# Reviewing a nanobody interface with a YdaS/YdaT antitoxin

A helix-borne glutamate sits beside a hydrophobic patch on the target, a YdaS/YdaT antitoxin from Comamonadaceae. The binder is a 121-residue nanobody. All structures here are computed, and every outcome comes from comparing predicted interfaces rather than from measurement.

Target sequence: MTTATTEDDKASMKDVAIKAIKLLGGPVEAQRKVQAPTYQSVQSWASNGVPPRYCIRVSELTGIRLDELRPNDWDRYWIAPSAAQPKEASNV

Starting nanobody: QVQLVESGGGLVQAGGSLRLSCAASGYTVDKLLIGWFRQAPGKEREGVAAMTGLVGQPLYADSVKGRFTISRDKGKNTVYLQMDSLKPEDTATYYCAAIEIEENSVEYQHWGQGTQVTVSS

A model of the two together, with the target as the first chain:
């Protein structure tokens, strides 16, 4: 039995990242405003979503909510207890 | 640099209310993400609520939704946790913690000393 809901979840996060980059003025301006290492790293958000470490600043600058930027794991980063995610072999 | 001081804890009967305060100094709450955490004896620390800086987005753990309200007073540089309909299970030491938004971090780096909340049945 197979489900396909993972692709829809990633598509929503990608769409929100694209919206965020537009609101910030494009990849070069977004890089400057959030102090990302390169504008190419910002371009990758369109494929991967906004990385958690930038979400707070992006939210503050754009008004997009944290749970919109990362609908599936926002609570893990900003609310959830330390044990919310299964621990595997290593944790650095 | 950033210092956080909690207050407002105490002993209350089940069904009662308390308001916790987290007074920040050394930095404006507009530039902090402030979270409330709690830890009961023998348990891991867990997140309860959080509020973003200037936007002021409230976030809540499922266990407290509808009962707890996070808010802030920018003039007092203070974040509050209004706790209503308290249950014995809410008994814990409550901590506020902060992320400096300009640090681009996912870790709460600043922690208060904690304030005890005890809910009797």
């Amino acid at each position: 039995m197979t489900t396909a809901t993972t692709e829809d979840d990633k598509a929503s996060m990608k769409d929100v990242a694209i919206k965020a980059i537009k609101l910030l003025g494009g990849p070069v301006e977004a890089q400057r405003k959030v102090q990302a290492p390169t504008y190419q790293s910002v371009q990758s958000w369109a494929s991967n979503g906004v990385p958690p470490r930038y979400c707070i600043r992006v939210s503050e600058l754009t008004g997009i909510r944290l749970d919109e930027l990362r609908p599936n794991d926002w609570d893990r980063y900003w609310i959830a207890p330390s044990a919310a995610q299964p621990k595997e072999a290593s944790n650095v | 640099q950033v210092q956080l001081v909690e207050s407002g804890g105490g002993l209350v009967q089940a069904g009662g209310s308390l308001r916790l305060s987290c007074a920040a100094s050394g930095y404006t709450v507009d530039k902090l993400l402030i979270g409330w955490f709690r830890q009961a004896p023998g348990k891991e620390r867990e997140g309860v609520a959080a509020m973003t800086g200037l936007v002021g987005q409230p976030l809540y753990a499922d266990s407290v939704k509808g009962r707890f309200t996070i808010s802030r007073d920018k003039g007092k540089n203070t974040v509050y946790l209004q706790m209503d309909s308290l249950k014995p299970e809410d008994t814990a030491t409550y901590y506020c913690a902060a992320i400096e938004i300009e640090e681009n971090s996912v870790e709460y780096q600043h922690w208060g000393q904690g304030t005890q909340v005890t809910v009797s049945s």

Numbering runs sequentially along each chain, without an antibody scheme. Target residues are labelled as such, and all others belong to the binder.

Initially, CDR2 meets that glutamate, target E60, while L33 in CDR1 rests on target I56 and W78. CDR3 extends from target R57 to target Y77 and W78. Each step modifies the parent, meaning the best design so far.

## 1. L33F, V55T, I99T and N104P

In mutant L33F/V55T/I99T/N104P, predicted target binding is greatly diminished, and the parent stays. The variant has no reliable placement, so its contacts are unknown. In the parent, N104 hydrogen-bonds to the backbone of target V34 and lies against target Y54. Proline cannot donate a hydrogen bond and may distort CDR3, while threonine at 99 may cover target I56 less well.

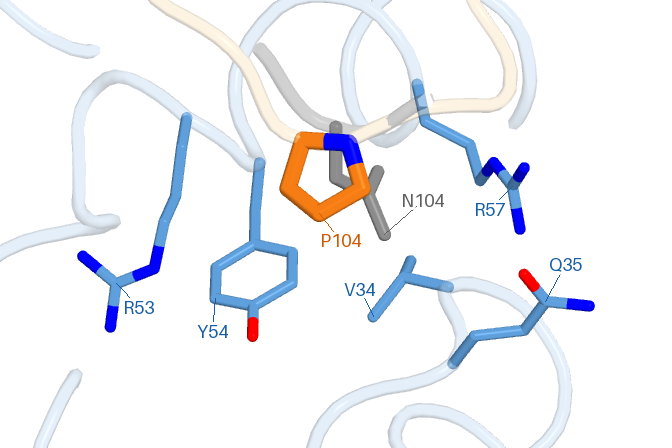
N104P, laid onto the parent's pose near target V34 and Y54, with the old side chain gray, the new one orange and target residues blue. The close-ups each come from a single predicted structure, whose polar contacts are dashed; the description keeps to bonds found in a majority of the models.

## 2. V55L and I101L

The V55L/I101L variant probably binds less strongly, according to the prediction, and is dropped. L55 keeps its backbone bond to target E60 and also reaches target G63. In CDR3, L101 still touches target I56 and E60 but leaves target R57, against which E102 also stops packing. Poorer coverage of that arginine may outweigh the added CDR2 contact.

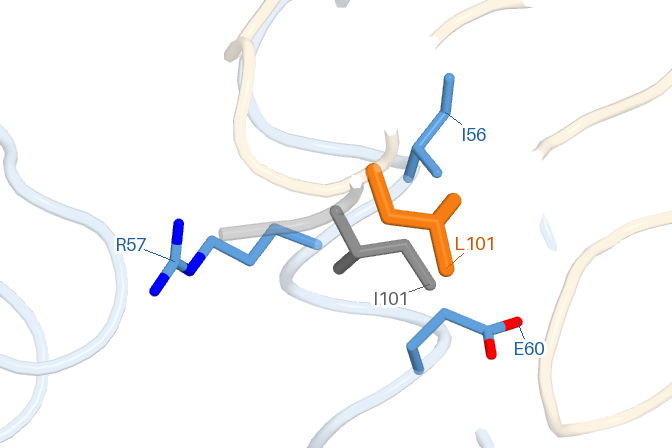
I101L beside target I56, R57 and E60.

## 3. L33F and I101V

The binder is changed by L33F and I101V. What follows is a predicted enhancement of binding, and both are carried forward. The larger F33 adds target L66 to its contacts with target I56 and W78. The smaller V101 keeps target I56 and R57 but withdraws from target E60. Elsewhere, framework R45 and W111 meet target A84, although Q57 loses its bond to the backbone of target L66. Fuller hydrophobic packing and less crowding of the glutamate could each contribute.

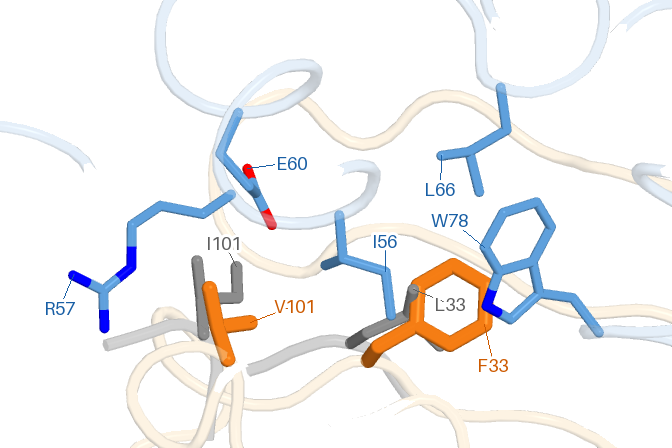
I101V and L33F among target I56, R57, E60, L66 and W78.

## 4. V101I and E102G

With V101I and E102G, modelled binding is diminished, so neither is kept. I101 trades target R57 for target E60. G102 retains the backbone bond to target R57 but has no side chain to lay against it, and N104 loses its bond to the same residue. As in step 2, a looser hold on this arginine is a plausible cause.

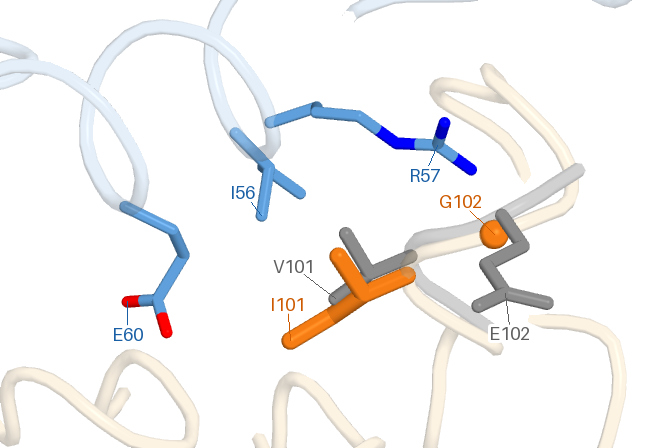
V101I and E102G near target I56, R57 and E60.

## 5. V101K and S105A

The V101K/S105A variant is expected to bind far less strongly, and the parent stands. K101 leaves target R57 and forms a salt bridge with target E60, while the backbones of G53 and V55 lose their bonds to that carboxylate. Position 105 remains marginal to the interface. The lysine may compete with CDR2 for the glutamate, so that an attractive charge pair costs more than it supplies.

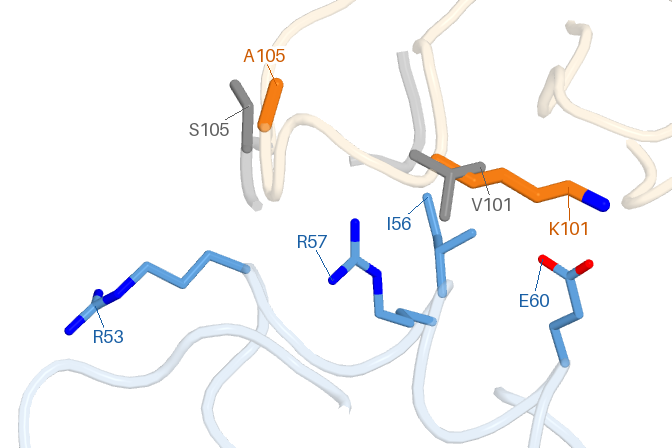
V101K and S105A with target R53, I56, R57 and E60.

## 6. L59A and I99Y

Substitutions L59A and I99Y bring a severe impairment of predicted binding and are discarded. No dependable pose emerges. In the parent, L59 in CDR2 covers target L66 and W74, and I99 in CDR3 meets target I56. Alanine may leave a hydrophobic gap, and tyrosine may fit poorly, but their effects cannot be separated.

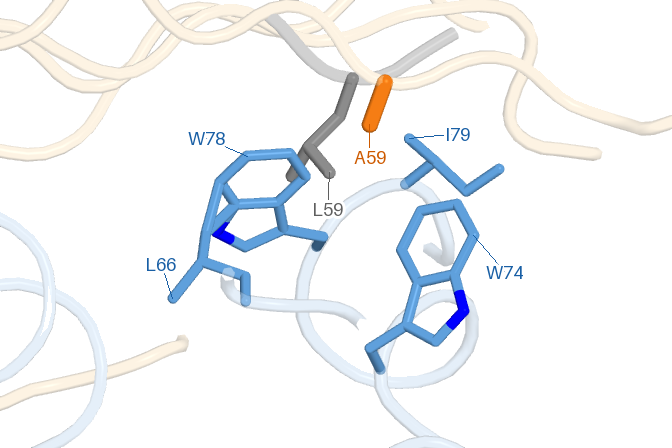
L59A near target L66, W74, W78 and I79.

## 7. D30E and Y108I

In mutant D30E/Y108I, computed binding falls sharply, and the parent is retained. The variant's position on the target is uncertain. D30 in CDR1 only grazes target E60 in the parent, whereas Y108 in CDR3 lies against target W78 and bonds to its backbone. Isoleucine has neither ring nor hydroxyl, making it the likelier cause.

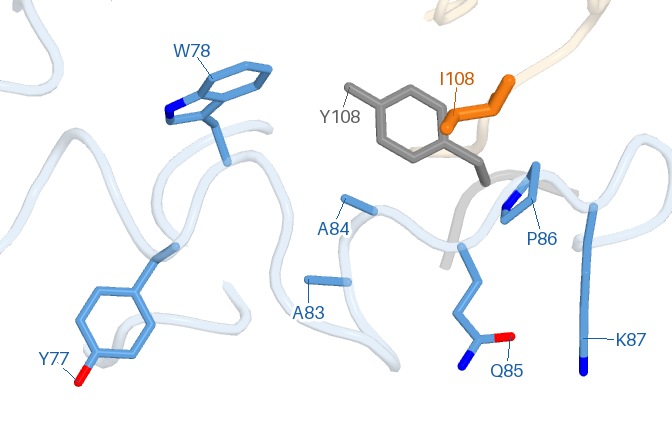
Y108I beside target Y77, W78, A83 and A84.

## 8. L54H, Q57H, I99W and Y108I

The L54H/Q57H/I99W/Y108I variant is predicted to bind less strongly and is set aside. H54 preserves the backbone bond to target E60. H57 stays against target R65 but loses glutamine's bond to the backbone of target G63. I108 makes no lasting contact, and R45 and W111 release target A84. W99 reaches target W78 as well as target I56, perhaps partly compensating for the missing tyrosine.

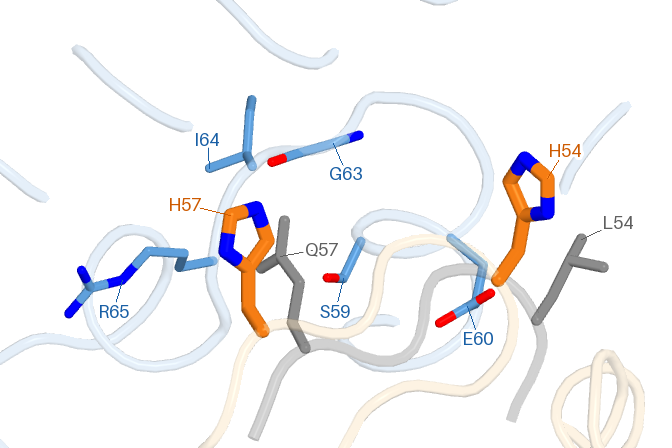
Q57H and L54H alongside target E60, G63 and R65.

## 9. F33Y and L59W

The binder takes F33Y and L59W. A large impairment of modelled binding follows, leaving the parent in place. Y33 touches the same residues as phenylalanine, though it brings a hydroxyl into hydrophobic surroundings. W59 keeps target W74 but exchanges target L66 for target I79. The backbones of G53 and L54 lose their bonds to target E60, suggesting that the added bulk displaces CDR2.

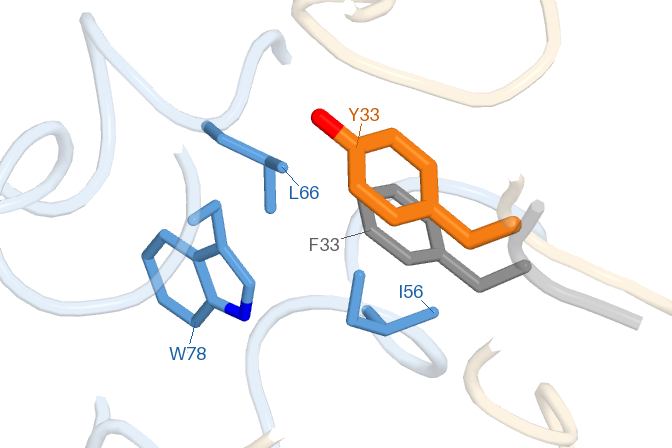
F33Y against target I56, L66 and W78.

## 10. L54S and Q57R

With L54S and Q57R, predicted binding is diminished, and the pair is dropped. S54 hydrogen-bonds to target E60, but the backbone bonds from G53 and V55 to that residue disappear. The binder's new arginine loses glutamine's bond to the backbone of target G63 and sits close to target R65. Charge repulsion and a disturbed glutamate site are both plausible costs.

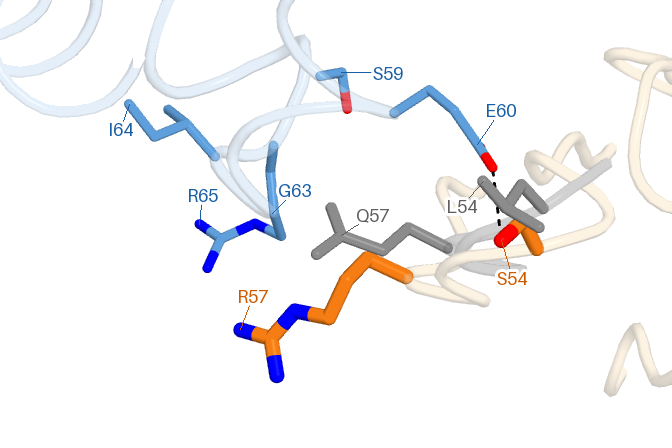
Q57R and L54S near target E60, G63 and R65.

## 11. K31N, F33L, Q57N and V106T

The K31N/F33L/Q57N/V106T variant is expected to bind about as strongly as the parent, which it does not replace. Position 31 has no persistent contact either way, and T106 meets target P52 and Y77 as valine does. N57 loses the bond to target G63. L33 gives up target L66, but T52 picks it up, which may explain why removing the ring is tolerated here.

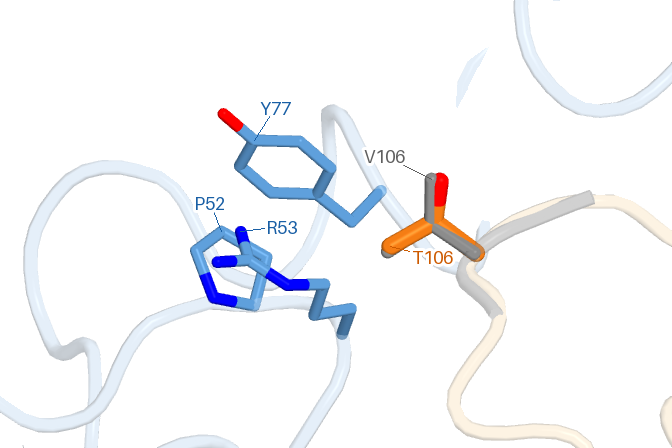
V106T beside target P52, R53 and Y77.

## 12. S105M and V106T

Changing CDR3 by S105M and V106T greatly impairs computed binding, so the parent remains. M105, like serine, only brushes target R53 and I56. T106 adds target R53, while N104 loses its bond to target R57. Because V106T is tolerated in step 11, suspicion falls on methionine, though these modest contact changes do not explain so large a loss.

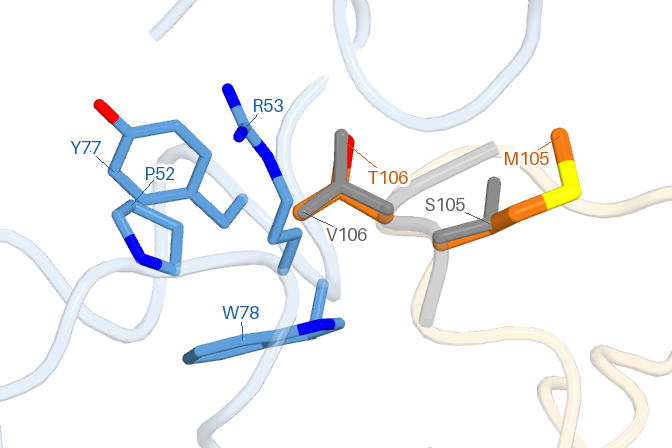
V106T and S105M with target P52, R53, Y77 and W78.

## 13. L54H and V55T

In mutant L54H/V55T, predicted binding is enhanced, and this design becomes the parent. Both positions keep their backbone bonds to target E60, and H54 now also leans against it. Threonine resembles valine in shape but adds a hydroxyl that bonds to the carboxylate. Gaining a donor while preserving the loop's existing bonds is a likely benefit, although neither substitution is tested alone.

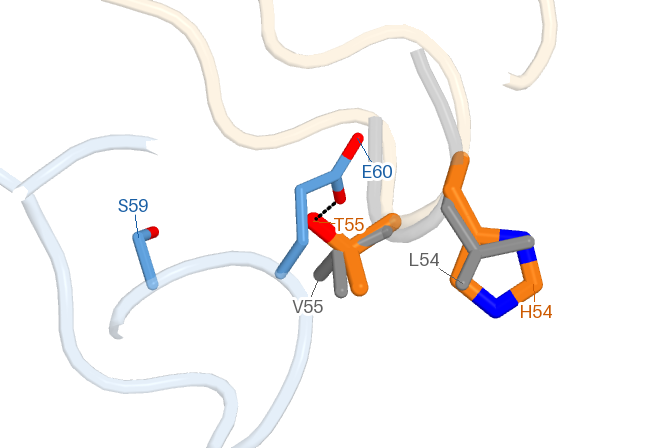
V55T and L54H beside target S59 and E60.

## 14. P58A, S105T, V106T and E107R

The P58A/S105T/V106T/E107R variant is predicted to bind more strongly, and all its substitutions are carried forward. Where proline has no stable contact, A58 bonds through its backbone to target R65. Neighbouring Q57 switches its bonding from the backbone of target G63 to that of target I64 and L66. T105 turns a glancing contact into a backbone-to-backbone bond with target R53. T106 keeps target P52 and Y77, and R107 stays peripheral. The gain may therefore come from better backbone positioning in both loops.

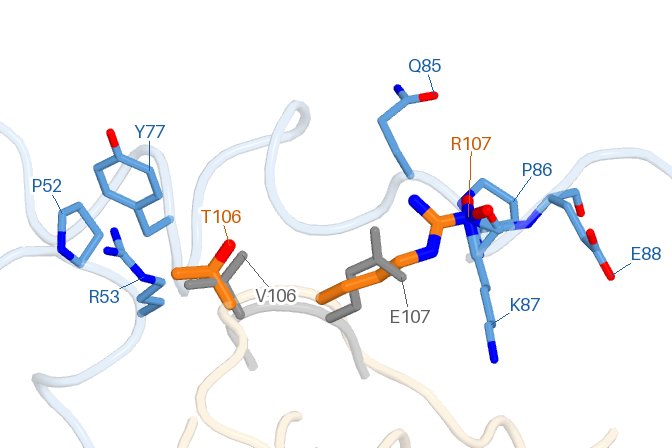
V106T and E107R near target P52, Y77, Q85 and K87.

## 15. F33W, T52K, T55N and N104E

The binder is changed by F33W, T52K, T55N and N104E. Predicted binding suffers heavily, and none is kept. Without a trustworthy pose, only the parent's contacts offer clues. T52 and T55 both meet target E60, so replacing them may disrupt that site. Glutamate at 104 cannot donate asparagine's bond to the backbone of target V34, and tryptophan may crowd the hydrophobic patch.

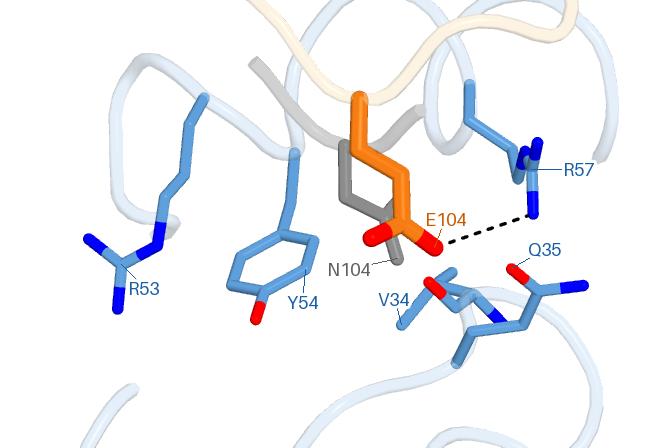
N104E among target V34, Q35, Y54 and R57.

## 16. H54I, E102T, N104V and T106L

With H54I, E102T, N104V and T106L, modelled binding is greatly diminished, and the parent stands. T102 loses the backbone bond to target R57 and scarcely reaches it. V104 still touches target Y54 but lacks the bond to target V34, while L106 adds target R53. I54 keeps its backbone bond to target E60, but T55 loses its own. New packing apparently fails to make up for lost hydrogen bonds.

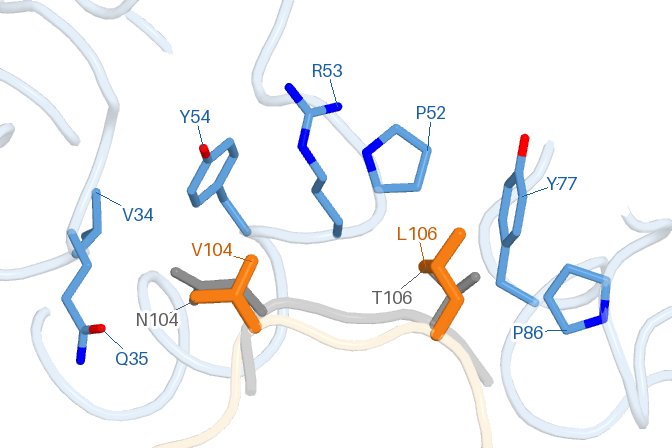
T106L and N104V near target V34, P52, R53, Y54 and Y77.

## 17. A50Y and T55D

The A50Y/T55D variant is expected to bind much less strongly and is discarded. Y50 in CDR2 lies against target W78 and I79 and bonds to their backbones, which alanine hardly reaches. However, D55 loses threonine's bonds to target E60, and framework F37 and R45 lose contact with target A84. Repulsion between carboxylates is a likely cause, and the tyrosine may also push the framework away.

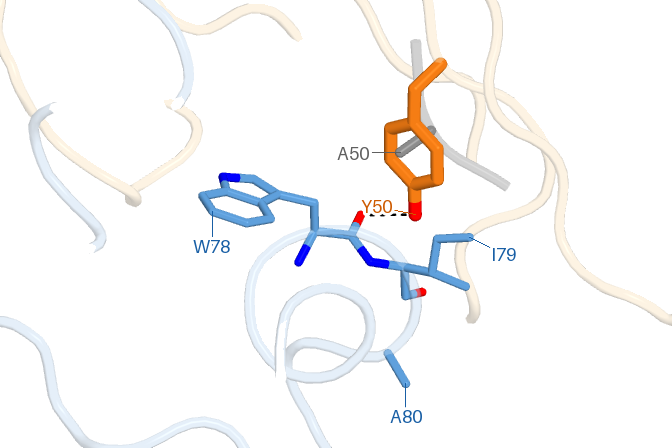
A50Y beside target W78, I79 and A80.

## 18. F33W and N104G

Substitutions F33W and N104G lead to a large impairment of predicted binding, so the parent is kept. Despite its size, W33 loses target W78, retaining target I56 and L66. G104 gives up both the bond to target V34 and the packing against target Y54. An ill-fitting ring, a loosened CDR3 or both could be responsible.

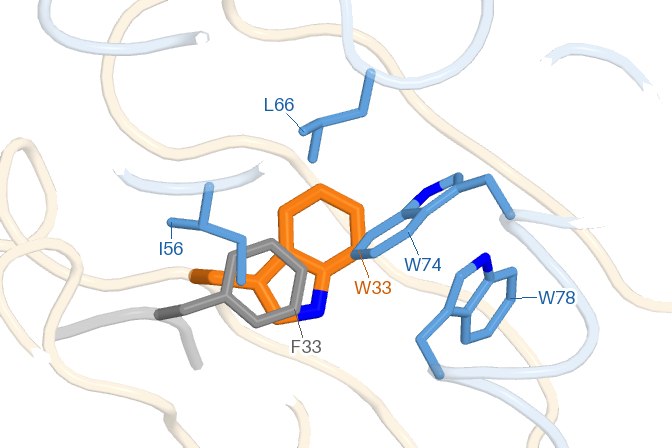
F33W among target I56, L66, W74 and W78.

## The resulting design

The best design is the parent from step 14, carrying L33F, L54H, V55T, P58A, I101V, S105T, V106T and E107R. Its interface is confidently modelled, and it is predicted to bind far better than the start.

Final sequence: QVQLVESGGGLVQAGGSLRLSCAASGYTVDKLFIGWFRQAPGKEREGVAAMTGHTGQALYADSVKGRFTISRDKGKNTVYLQMDSLKPEDTATYYCAAIEVEENTTRYQHWGQGTQVTVSS

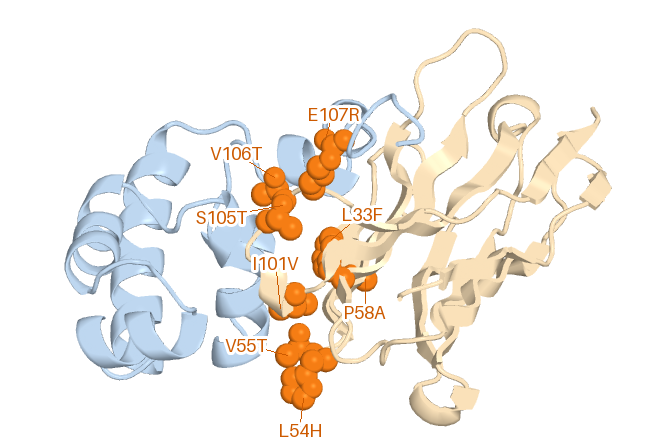
The whole final complex, with the target pale blue, the binder pale orange and side chains that differ from the start as orange spheres.

## What this target wants

The predictions favor neutral hydrogen-bond donors around target E60, supplied by the backbone of binder residues 53 to 55 and a threonine hydroxyl at 55. Nearby, they favor Q57 and A58 along target I64 to L66.

For the hydrophobic patch of target I56, L66, W74 and W78, they favor phenylalanine or possibly leucine at 33, leucine at 59, isoleucine at 99 and tyrosine at 108. Elsewhere in CDR3, the preferred arrangement has compact V101 and E102 against target R57, the N104 amide bonded to target V34, and T105 paired with the backbone of target R53. Position 106 accepts valine or threonine.

Because substitutions always come in groups, individual preferences remain inferences. The predictions argue against lysine at 101, an acid at 55, arginine at 57, rings larger than phenylalanine at 33, and replacement of L59, N104 or Y108. Above all, they favor new contacts only when CDR2's hydrogen bonds to target E60 stay intact.